# Nanobody design against a DUF1491 family protein

The target, a DUF1491 family protein from Rhodobacterales: MNVRITTEFWISAYRKRLQLLEIPAFVVKKGDDTAGSILIKLNRLDGNAELFHRTLNENFDREWTLFSAASETEIDNTITQQLKFDADLWVLEVEDKNGRHLLDDKSLNA

The starting nanobody, numbered sequentially like the target: DVQLVESGGGLVQAGGSLRLSCAASGFTFRSYIMYWGRQAPGKGREWVSGIEKLFGTTAYASSVKGRFTISRDNAKNTLYLQMNNLKPEDTALYYCVKEKELVEFLLSREEALFYWGQGTQVTVSS

The predicted pose of the binder on its target:
């Protein structure tokens, strides 16, 4: 298993990468800086969205995984339900009609 | 301080079942991925199972998949491992595991180690 970095540092690095490609990203909910979980909402700007989270793979390493692809309303309802149970949760919204979420980069798995 | 106290181990015949518990304290339990690890005699430590805090997703080592079920109760700060159809090769000291601490910045720390409990012995005979 790899060394973890703080959530705040991960968020900062991710936002910087998106900024360099001019992909808009917004912190919808600030969570715990050290260990907060992260949900990434990719808004396709066509009424649909995708929700990403990290899961453990077969080697017990974390990787970004698509949780759901659905209407933006359905994705927002899912986020709202998770926020009721986890006050430490971060939620970021990334807006790109071409779907460039960048989460397929393994350096963001940490 | 972080404490992980395992219980529920014992001697059981092949094909039997055991349920392990881990009482956790000293940290915000719901905020962390939790794991079970084990160490068989004369072997290194290996991962057995893990459970995410979001959406309840789980991971299992191939050797236990379909026989073991990890679960958590965040209200009780307790991690569980249901072990069914036990085999002699499952004989090991079983550990509840949490990440020891997070690195605050990339330059800073080799200290992102795991806390391992003291373990509970599982022995599967014949």
């Amino acid at each position: 298993m790899n060394v973890r970095i703080t959530t705040e540092f991960w968020i900062s690095a991710y936002r910087k990468r998106l900024q360099l490609l001019e992909i808009p990203a917004f912190v919808v909910k600030k969570g715990d800086d050290t260990a907060g979980s992260i949900l990434i909402k990719l808004n396709r700007l066509d009424g649909n969205a995708e929700l990403f989270h990290r899961t453990l793979n077969e080697n017990f390493d974390r990787e970004w995984t698509l949780f759901s692809a659905a209407s933006e309303t359905e994705i927002d309802n899912t986020i709202t339900q998770q926020l009721k149970f986890d006050a430490d949760l971060w939620v970021l919204e990334v807006e790109d009609k071409n779907g460039r979420h960048l989460l397929d980069d393994k350096s963001l798995n940490a | 301080d972080v404490q992980l106290v395992e219980s529920g181990g014992g001697l059981v015949q092949a094909g039997g079942s055991l349920r392990l518990s881990c009482a956790a304290s000293g940290f915000t339990f719901r905020s962390y991925i939790m794991y079970w690890g084990r160490q068989a005699p004369g072997k290194g430590r290996e991962w057995v199972s893990g459970i995410e805090k979001l959406f309840g997703t789980t991971a299992y080592a191939s050797s236990v998949k379909g026989r073991f079920t990890i679960s958590r109760d965040n209200a009780k700060n307790t991690l569980y491992l249901q072990m069914n159809n036990l085999k002699p090769e499952d004989t090991a000291l079983y550990y509840c595991v949490k990440e020891k601490e997070l690195v605050e910045f990339l330059l800073s720390r080799e200290e992102a180690l795991f806390y391992w409990g003291q373990g509970t012995q599982v022995t599967v005979s014949s």

Every structure and effect on binding here is a computed prediction, presumably reasonable but never measured.

## Mutant 1

True or false: replacing Val103 with Ala in the binder's CDR3 weakens predicted binding.

False; it is expected to bind about as well. Valine only grazes the target's Thr6 and alanine makes no lasting contact, so there seems little to lose. The starting sequence remains the working design.

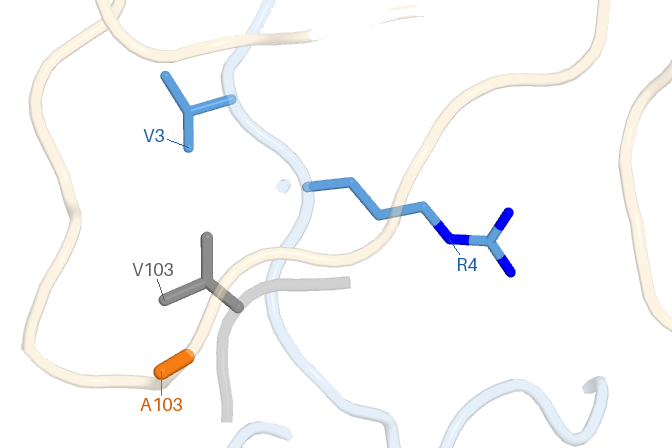
Val103 to Ala near target Val3 and Arg4, with the old side chain gray, the new one orange and target residues blue. Throughout, dashed lines are the polar contacts of just the one model drawn; some don't hold up in repeat predictions, and the text doesn't count them.

## Mutant 2

Do Thr57 to Ser in CDR2 and Val103 to Ala, Leu106 to Ile and Ala112 to Ser in CDR3 undermine predicted binding?

No, the mutant keeps pace, though it is not adopted. Ser57 rests against the target's Thr55, which threonine only brushed. The CDR3 positions have little or no target contact before or after.

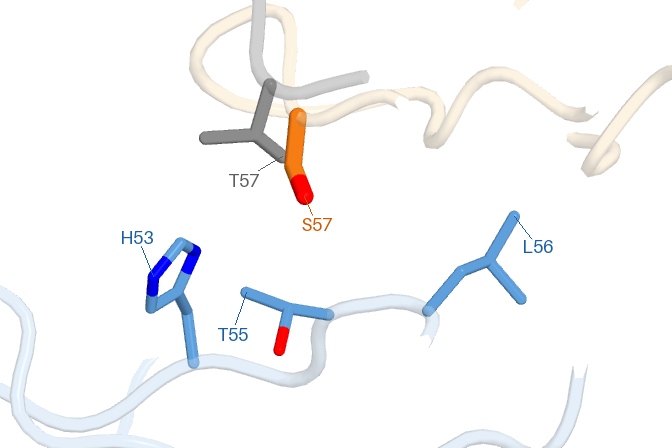
Thr57 to Ser beside target His53, Thr55 and Leu56.

## Mutant 3

What would you anticipate from Leu54 to Ala in CDR2?

A decline in predicted binding, so leucine stays. It lies against the target's Ser37, Leu39 and Leu89, whereas alanine only just reaches Ser37. The shorter side chain probably leaves this largely hydrophobic patch unfilled.

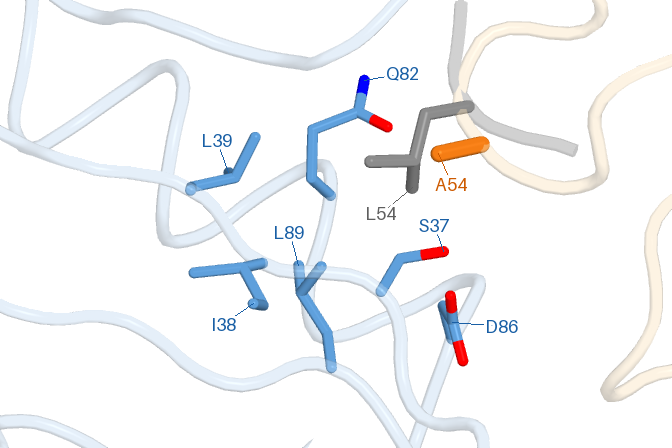
Leu54 to Ala near target Ser37, Leu39 and Leu89.

## Mutant 4

How would you summarise the effect of Thr58 to Pro in CDR2?

Predicted binding is enhanced, and this becomes the working design. Neither residue holds a contact with the target, so the interface offers no direct explanation. Proline restricts the backbone and may steady the loop.

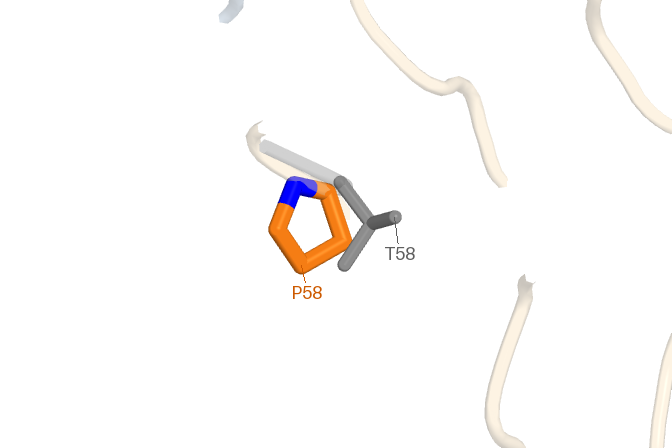
Thr58 to Pro, with no target residue near enough to draw.

## Mutant 5

Does Leu102 to Pro in CDR3 reduce the binder's predicted affinity?

No, it raises it greatly, and the replacement is carried forward. Leucine lies along the target's Arg4, Ile5 and Thr6, while proline meets Ala35 instead. The binder's Val103 now reaches target Arg4, and its Glu52 gains a salt bridge to target Arg62. Proline plausibly favors a loop shape that places other residues better.

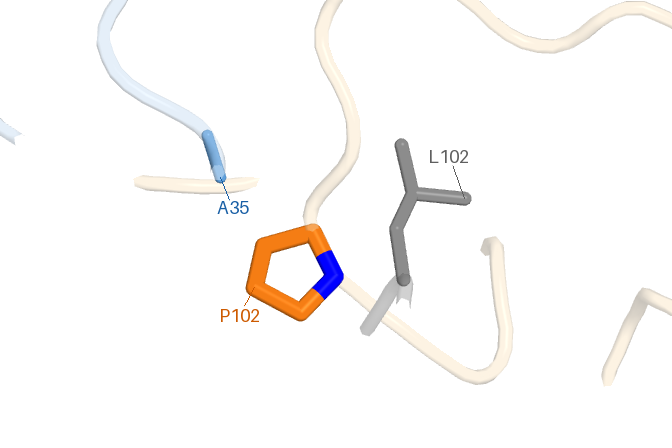
Leu102 to Pro near target Ala35, with the old binder laid onto the new pose.

## Mutant 6

Say we put Glu110 to Asp into CDR3. Gain, loss or no real change?

No real change is predicted, and the working design stands. The charge is preserved, and neither side chain engages the target steadily.

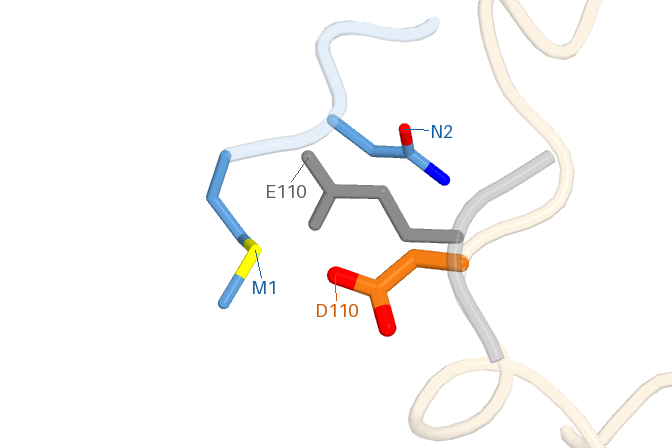
Glu110 to Asp near target Met1 and Asn2.

## Mutant 7

True or false: replacing Phe55 with Gly in CDR2 weakens predicted binding.

True, by a wide margin, so phenylalanine stays. Its ring nestles among the target's Leu39, His53, Phe67, Thr78 and Gln82, and glycine gives up all of these contacts. Emptying this pocket probably removes a major anchor.

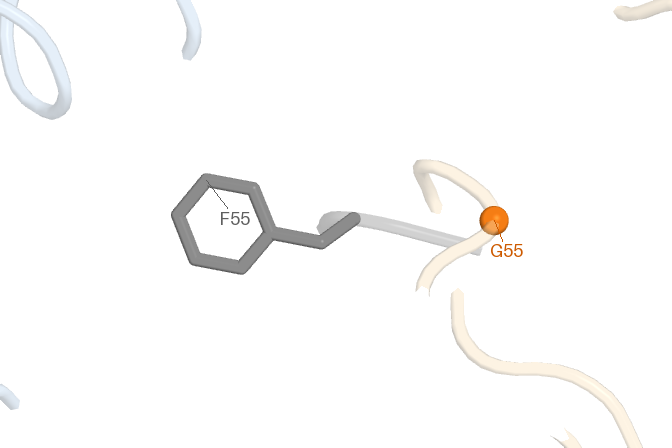
Phe55 to Gly, with the old binder laid onto the new pose and no target residue near enough to draw.

## Mutant 8

Do Arg30 to Ile in CDR1, Ile51 to Val in CDR2, and Phe105 to His and Leu107 to Glu in CDR3 undermine predicted binding?

Yes, severely, and none is kept. Positions 30 and 51 only skim the target either way. In the working design, however, Phe105 sits among target Ile5, Thr7, Trp10, Ile38, Arg54 and Ala110, and Leu107 covers Val3, Arg4 and Ala110. They also form backbone hydrogen bonds with target Ile5 and Val3, respectively. The polar replacements lose those bonds and most of the packing, making them the likeliest causes, though neither is tested alone.

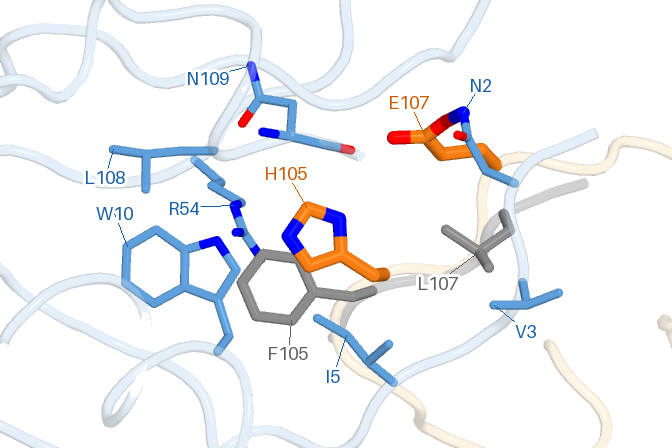
Phe105 to His and Leu107 to Glu near target Val3, Ile5, Trp10 and Arg54.

## Mutant 9

What would you anticipate from Leu54 to Gly and Ala59 to Val in CDR2, with Phe105 to Leu and Leu107 to Asp in CDR3?

A steep decline in predicted binding, so the mutant is dropped. Val59 extends alanine's contact with target Leu56 to Glu58 and Phe60. But Gly54 leaves its hydrophobic patch, Leu105 and Asp107 lose their hold on the target, and the binder shifts position. The blame cannot be divided among these replacements.

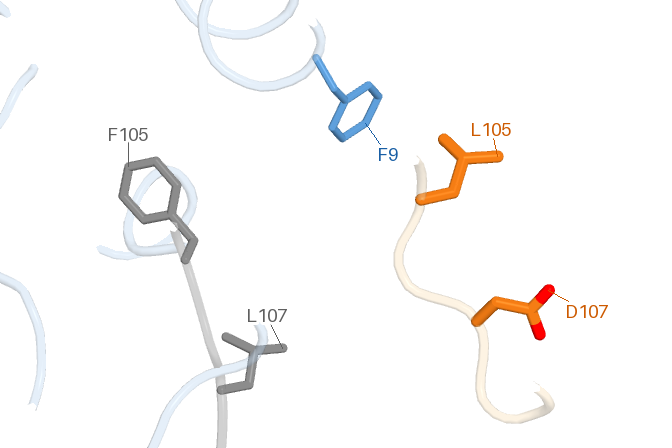
Phe105 to Leu and Leu107 to Asp near target Phe9, with the old binder laid onto the new pose.

## Mutant 10

How would you summarise the effect of Phe55 to Tyr in CDR2?

Predicted binding is sharply reduced, and phenylalanine is retained. Tyrosine still touches the target's Phe67 and Gln82, even hydrogen bonding to the latter, but loses Leu39, His53 and Thr78. The binder's neighboring Leu54 also slips off its patch. The pocket appears too snug for an added hydroxyl.

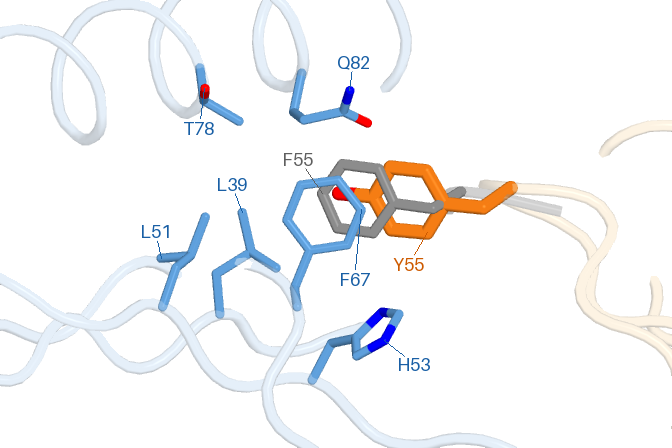
Phe55 to Tyr among target Leu39, His53, Phe67, Thr78 and Gln82.

## Mutant 11

Does Glu52 to Trp in CDR2 reduce the binder's predicted affinity?

Yes, greatly, so glutamate stays. It touches the target's Thr55, hydrogen bonds to the Leu56 backbone and pairs with Arg62. Tryptophan spreads across target Arg54, Thr55, Leu56 and Arg62 and bonds to the Arg54 backbone, but cannot form a salt bridge. The binder's Glu104 loses its own bridge to Arg62 too. Charge pairing seems to matter more here than covered surface.

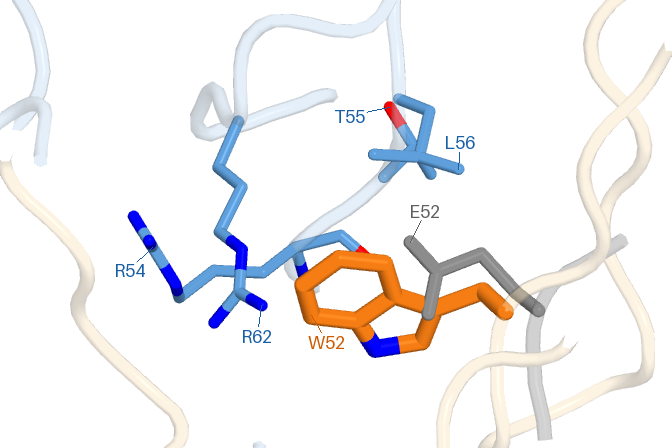
Glu52 to Trp beside target Arg54, Thr55, Leu56 and Arg62.

## Mutant 12

Say we put Glu99 to Leu, Val103 to Ala, Glu110 to Asp and Ala112 to Ser into CDR3. Gain, loss or no real change?

A predicted gain, and all four enter the working design. Ala103 touches the target's Arg4 as valine did, and the other positions have no lasting contact before or after. The binder's Leu106 newly meets Arg4, while its Pro102 eases away from target Ala35. These small shifts do not clearly explain the gain. Only Leu99 was absent from the earlier neutral mutants, but it is not tested alone.

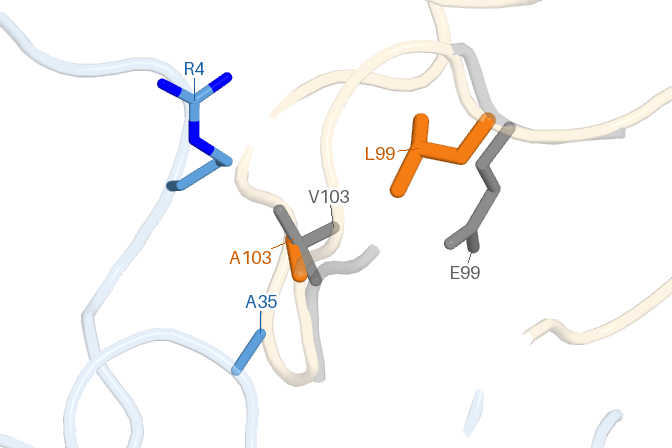
Val103 to Ala and Glu99 to Leu near target Arg4 and Ala35.

## Mutant 13

True or false: combining Tyr35 to Phe in CDR1, Lys53 to Tyr in CDR2, and Glu104 to Gln and Arg109 to Ser in CDR3 weakens predicted binding.

True, drastically, and the working design is unchanged. Phe35 keeps the contacts with target Leu56 and Phe60, and Tyr53 keeps the hydrogen bond to target Ser37. Gln104, however, trades salt bridges with target Arg54 and Arg62 for hydrogen bonds to Thr7 and Arg54. Ser109 abandons arginine's contacts with target Asn59, Phe60 and Asp61, and the binder moves. The lost charge pairs are plausible causes.

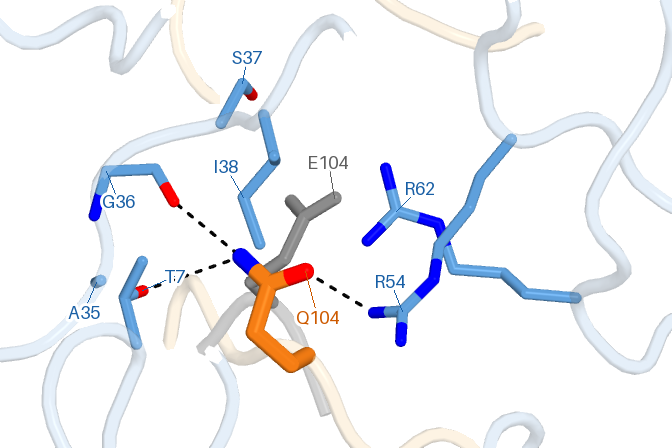
Glu104 to Gln near target Thr7, Arg54 and Arg62.

## Mutant 14

Does Ser108 to Arg in CDR3 undermine predicted binding?

No, it holds level, and serine remains. Both residues lean on the target's Val3, and arginine finds no partner for its charge, suggesting a tolerant position.

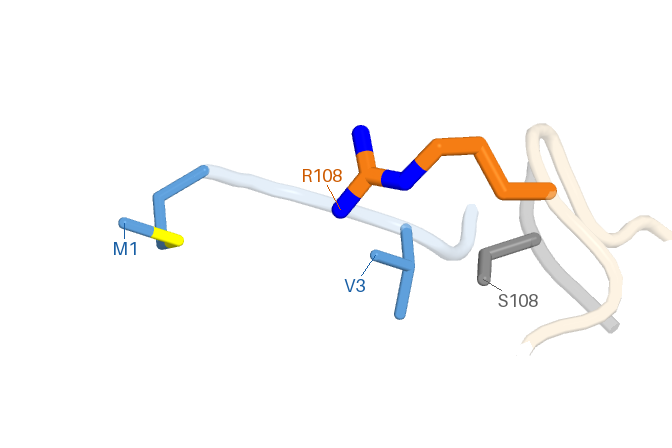
Ser108 to Arg beside target Met1 and Val3.

## Mutant 15

What would you anticipate from Glu52 to Tyr, Phe55 to Arg and Thr57 to Ala in CDR2, with Leu107 to Tyr in CDR3?

A large decline in predicted binding, so none is adopted. Tyr52 forfeits the salt bridge to target Arg62, and Ala57 no longer rests on target Thr55. Arg55 bonds with target Gln82 and Asp86 but gives up most of the pocket. Tyr107 preserves leucine's contacts with target Val3 and Ile5. Earlier single replacements point toward positions 52 and 55, without proving them responsible.

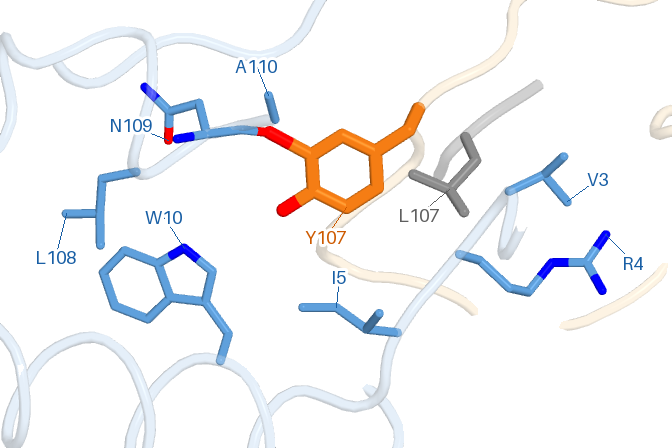
Leu107 to Tyr near target Val3, Ile5, Asn109 and Ala110.

## Mutant 16

How would you summarise the effect of Lys100 to Arg in CDR3?

Predicted binding is essentially unaltered, and lysine stays. One positive side chain replaces another at a position with no stable target contact.

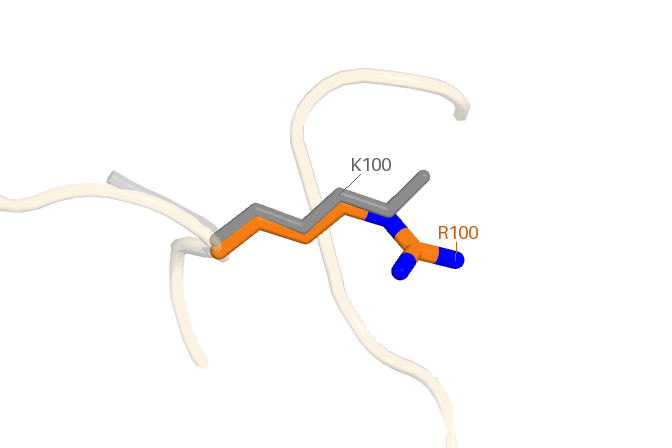
Lys100 to Arg, with no target residue near enough to draw.

## Mutant 17

Does Glu104 to Met in CDR3 reduce the binder's predicted affinity?

Yes, greatly, so glutamate is retained. Methionine keeps the hydrogen bonds from its backbone to target Arg54 and Arg62, adds one to the Ile5 backbone, and touches Thr6, Thr7, Trp10 and Ile38. Yet the salt bridges to both arginines vanish, as they did with glutamine. Extra packing apparently cannot substitute for the negative charge.

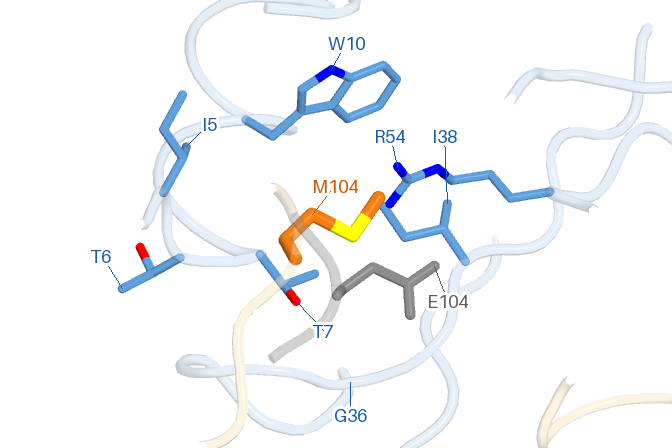
Glu104 to Met among target Ile5, Thr7, Trp10, Ile38 and Arg54.

## Mutant 18

Say we put Leu54 to Arg into CDR2, and Pro102 to Ile, Phe105 to Met and Leu107 to Tyr into CDR3. Gain, loss or no real change?

A heavy predicted loss, and the mutant is set aside. The binder's Arg54 leaves the hydrophobic patch to pair with target Asp86. Ile102 settles on target Thr34 and Ala35 but lacks proline's rigidity. Met105 still touches target Ile5 and Trp10 while losing its backbone bond, and Tyr107 disengages. Any of these changes could contribute.

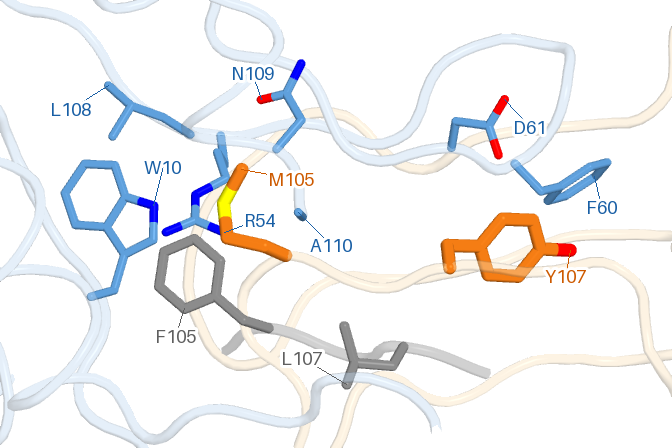
Phe105 to Met and Leu107 to Tyr near target Trp10, Arg54, Asn109 and Ala110.

## Mutant 19

True or false: combining Arg30 to Ile in CDR1, Gly50 to Phe and Phe55 to Trp in CDR2, and Arg109 to Leu in CDR3 weakens predicted binding.

True, by a long way, and it is not kept. The mutant cannot be placed reliably on the target, so its contacts are unknown. Added bulk might crowd target Leu56 and Phe60, which Gly50 brushes, or overfill Phe55's pocket. Removing the arginines also rules out their side-chain bonds to the target's Phe85 backbone and Asp61.

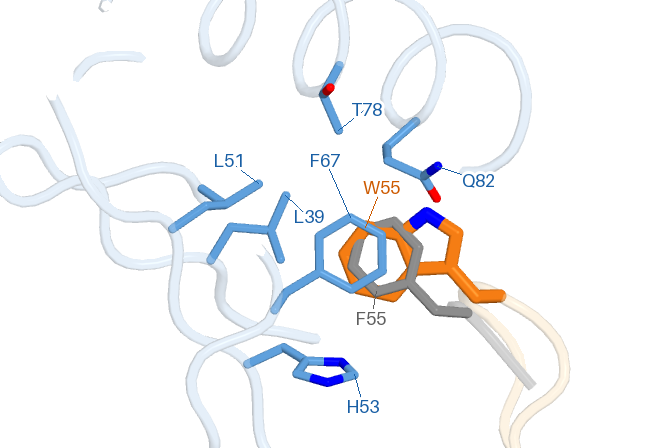
Phe55 to Trp with target Leu39, His53, Phe67, Thr78 and Gln82.

## The resulting design

The best design is mutant 12, with a confidently modelled interface and far better predicted binding than the start. It carries Thr58 to Pro, Glu99 to Leu, Leu102 to Pro, Val103 to Ala, Glu110 to Asp and Ala112 to Ser.

Its sequence: DVQLVESGGGLVQAGGSLRLSCAASGFTFRSYIMYWGRQAPGKGREWVSGIEKLFGTPAYASSVKGRFTISRDNAKNTLYLQMNNLKPEDTALYYCVKLKEPAEFLLSRDESLFYWGQGTQVTVSS

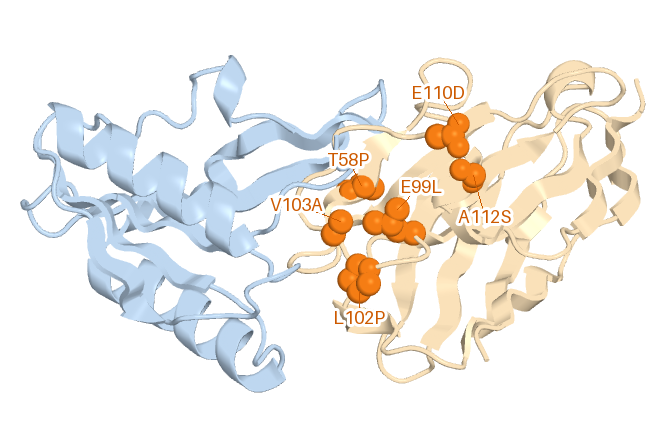
The final complex, with the target pale blue, the binder pale orange and side chains that differ from the start as orange spheres.

## What the target wants

In CDR2, the predictions favor phenylalanine at 55 for the pocket around target Leu39 and Phe67, with leucine at 54 covering target Leu39 and Leu89. They favor glutamate at binder position 52, facing target Arg62, and at 104, facing target Arg54 and Arg62.

In CDR3, they favor Phe105 and Leu107, which pair backbones with the target's N-terminal stretch and cover its hydrophobic side chains, and Arg109 opposite target Asp61. That evidence comes only from combined replacements. Proline is favored at 102 and 58, perhaps for shaping the loops, while binder positions 100, 103, 108 and 110 tolerate the alternatives tried.

The predictions argue against shrinking the hydrophobic anchors, making them polar, or trading either key glutamate for a neutral residue, even one that touches more of the target.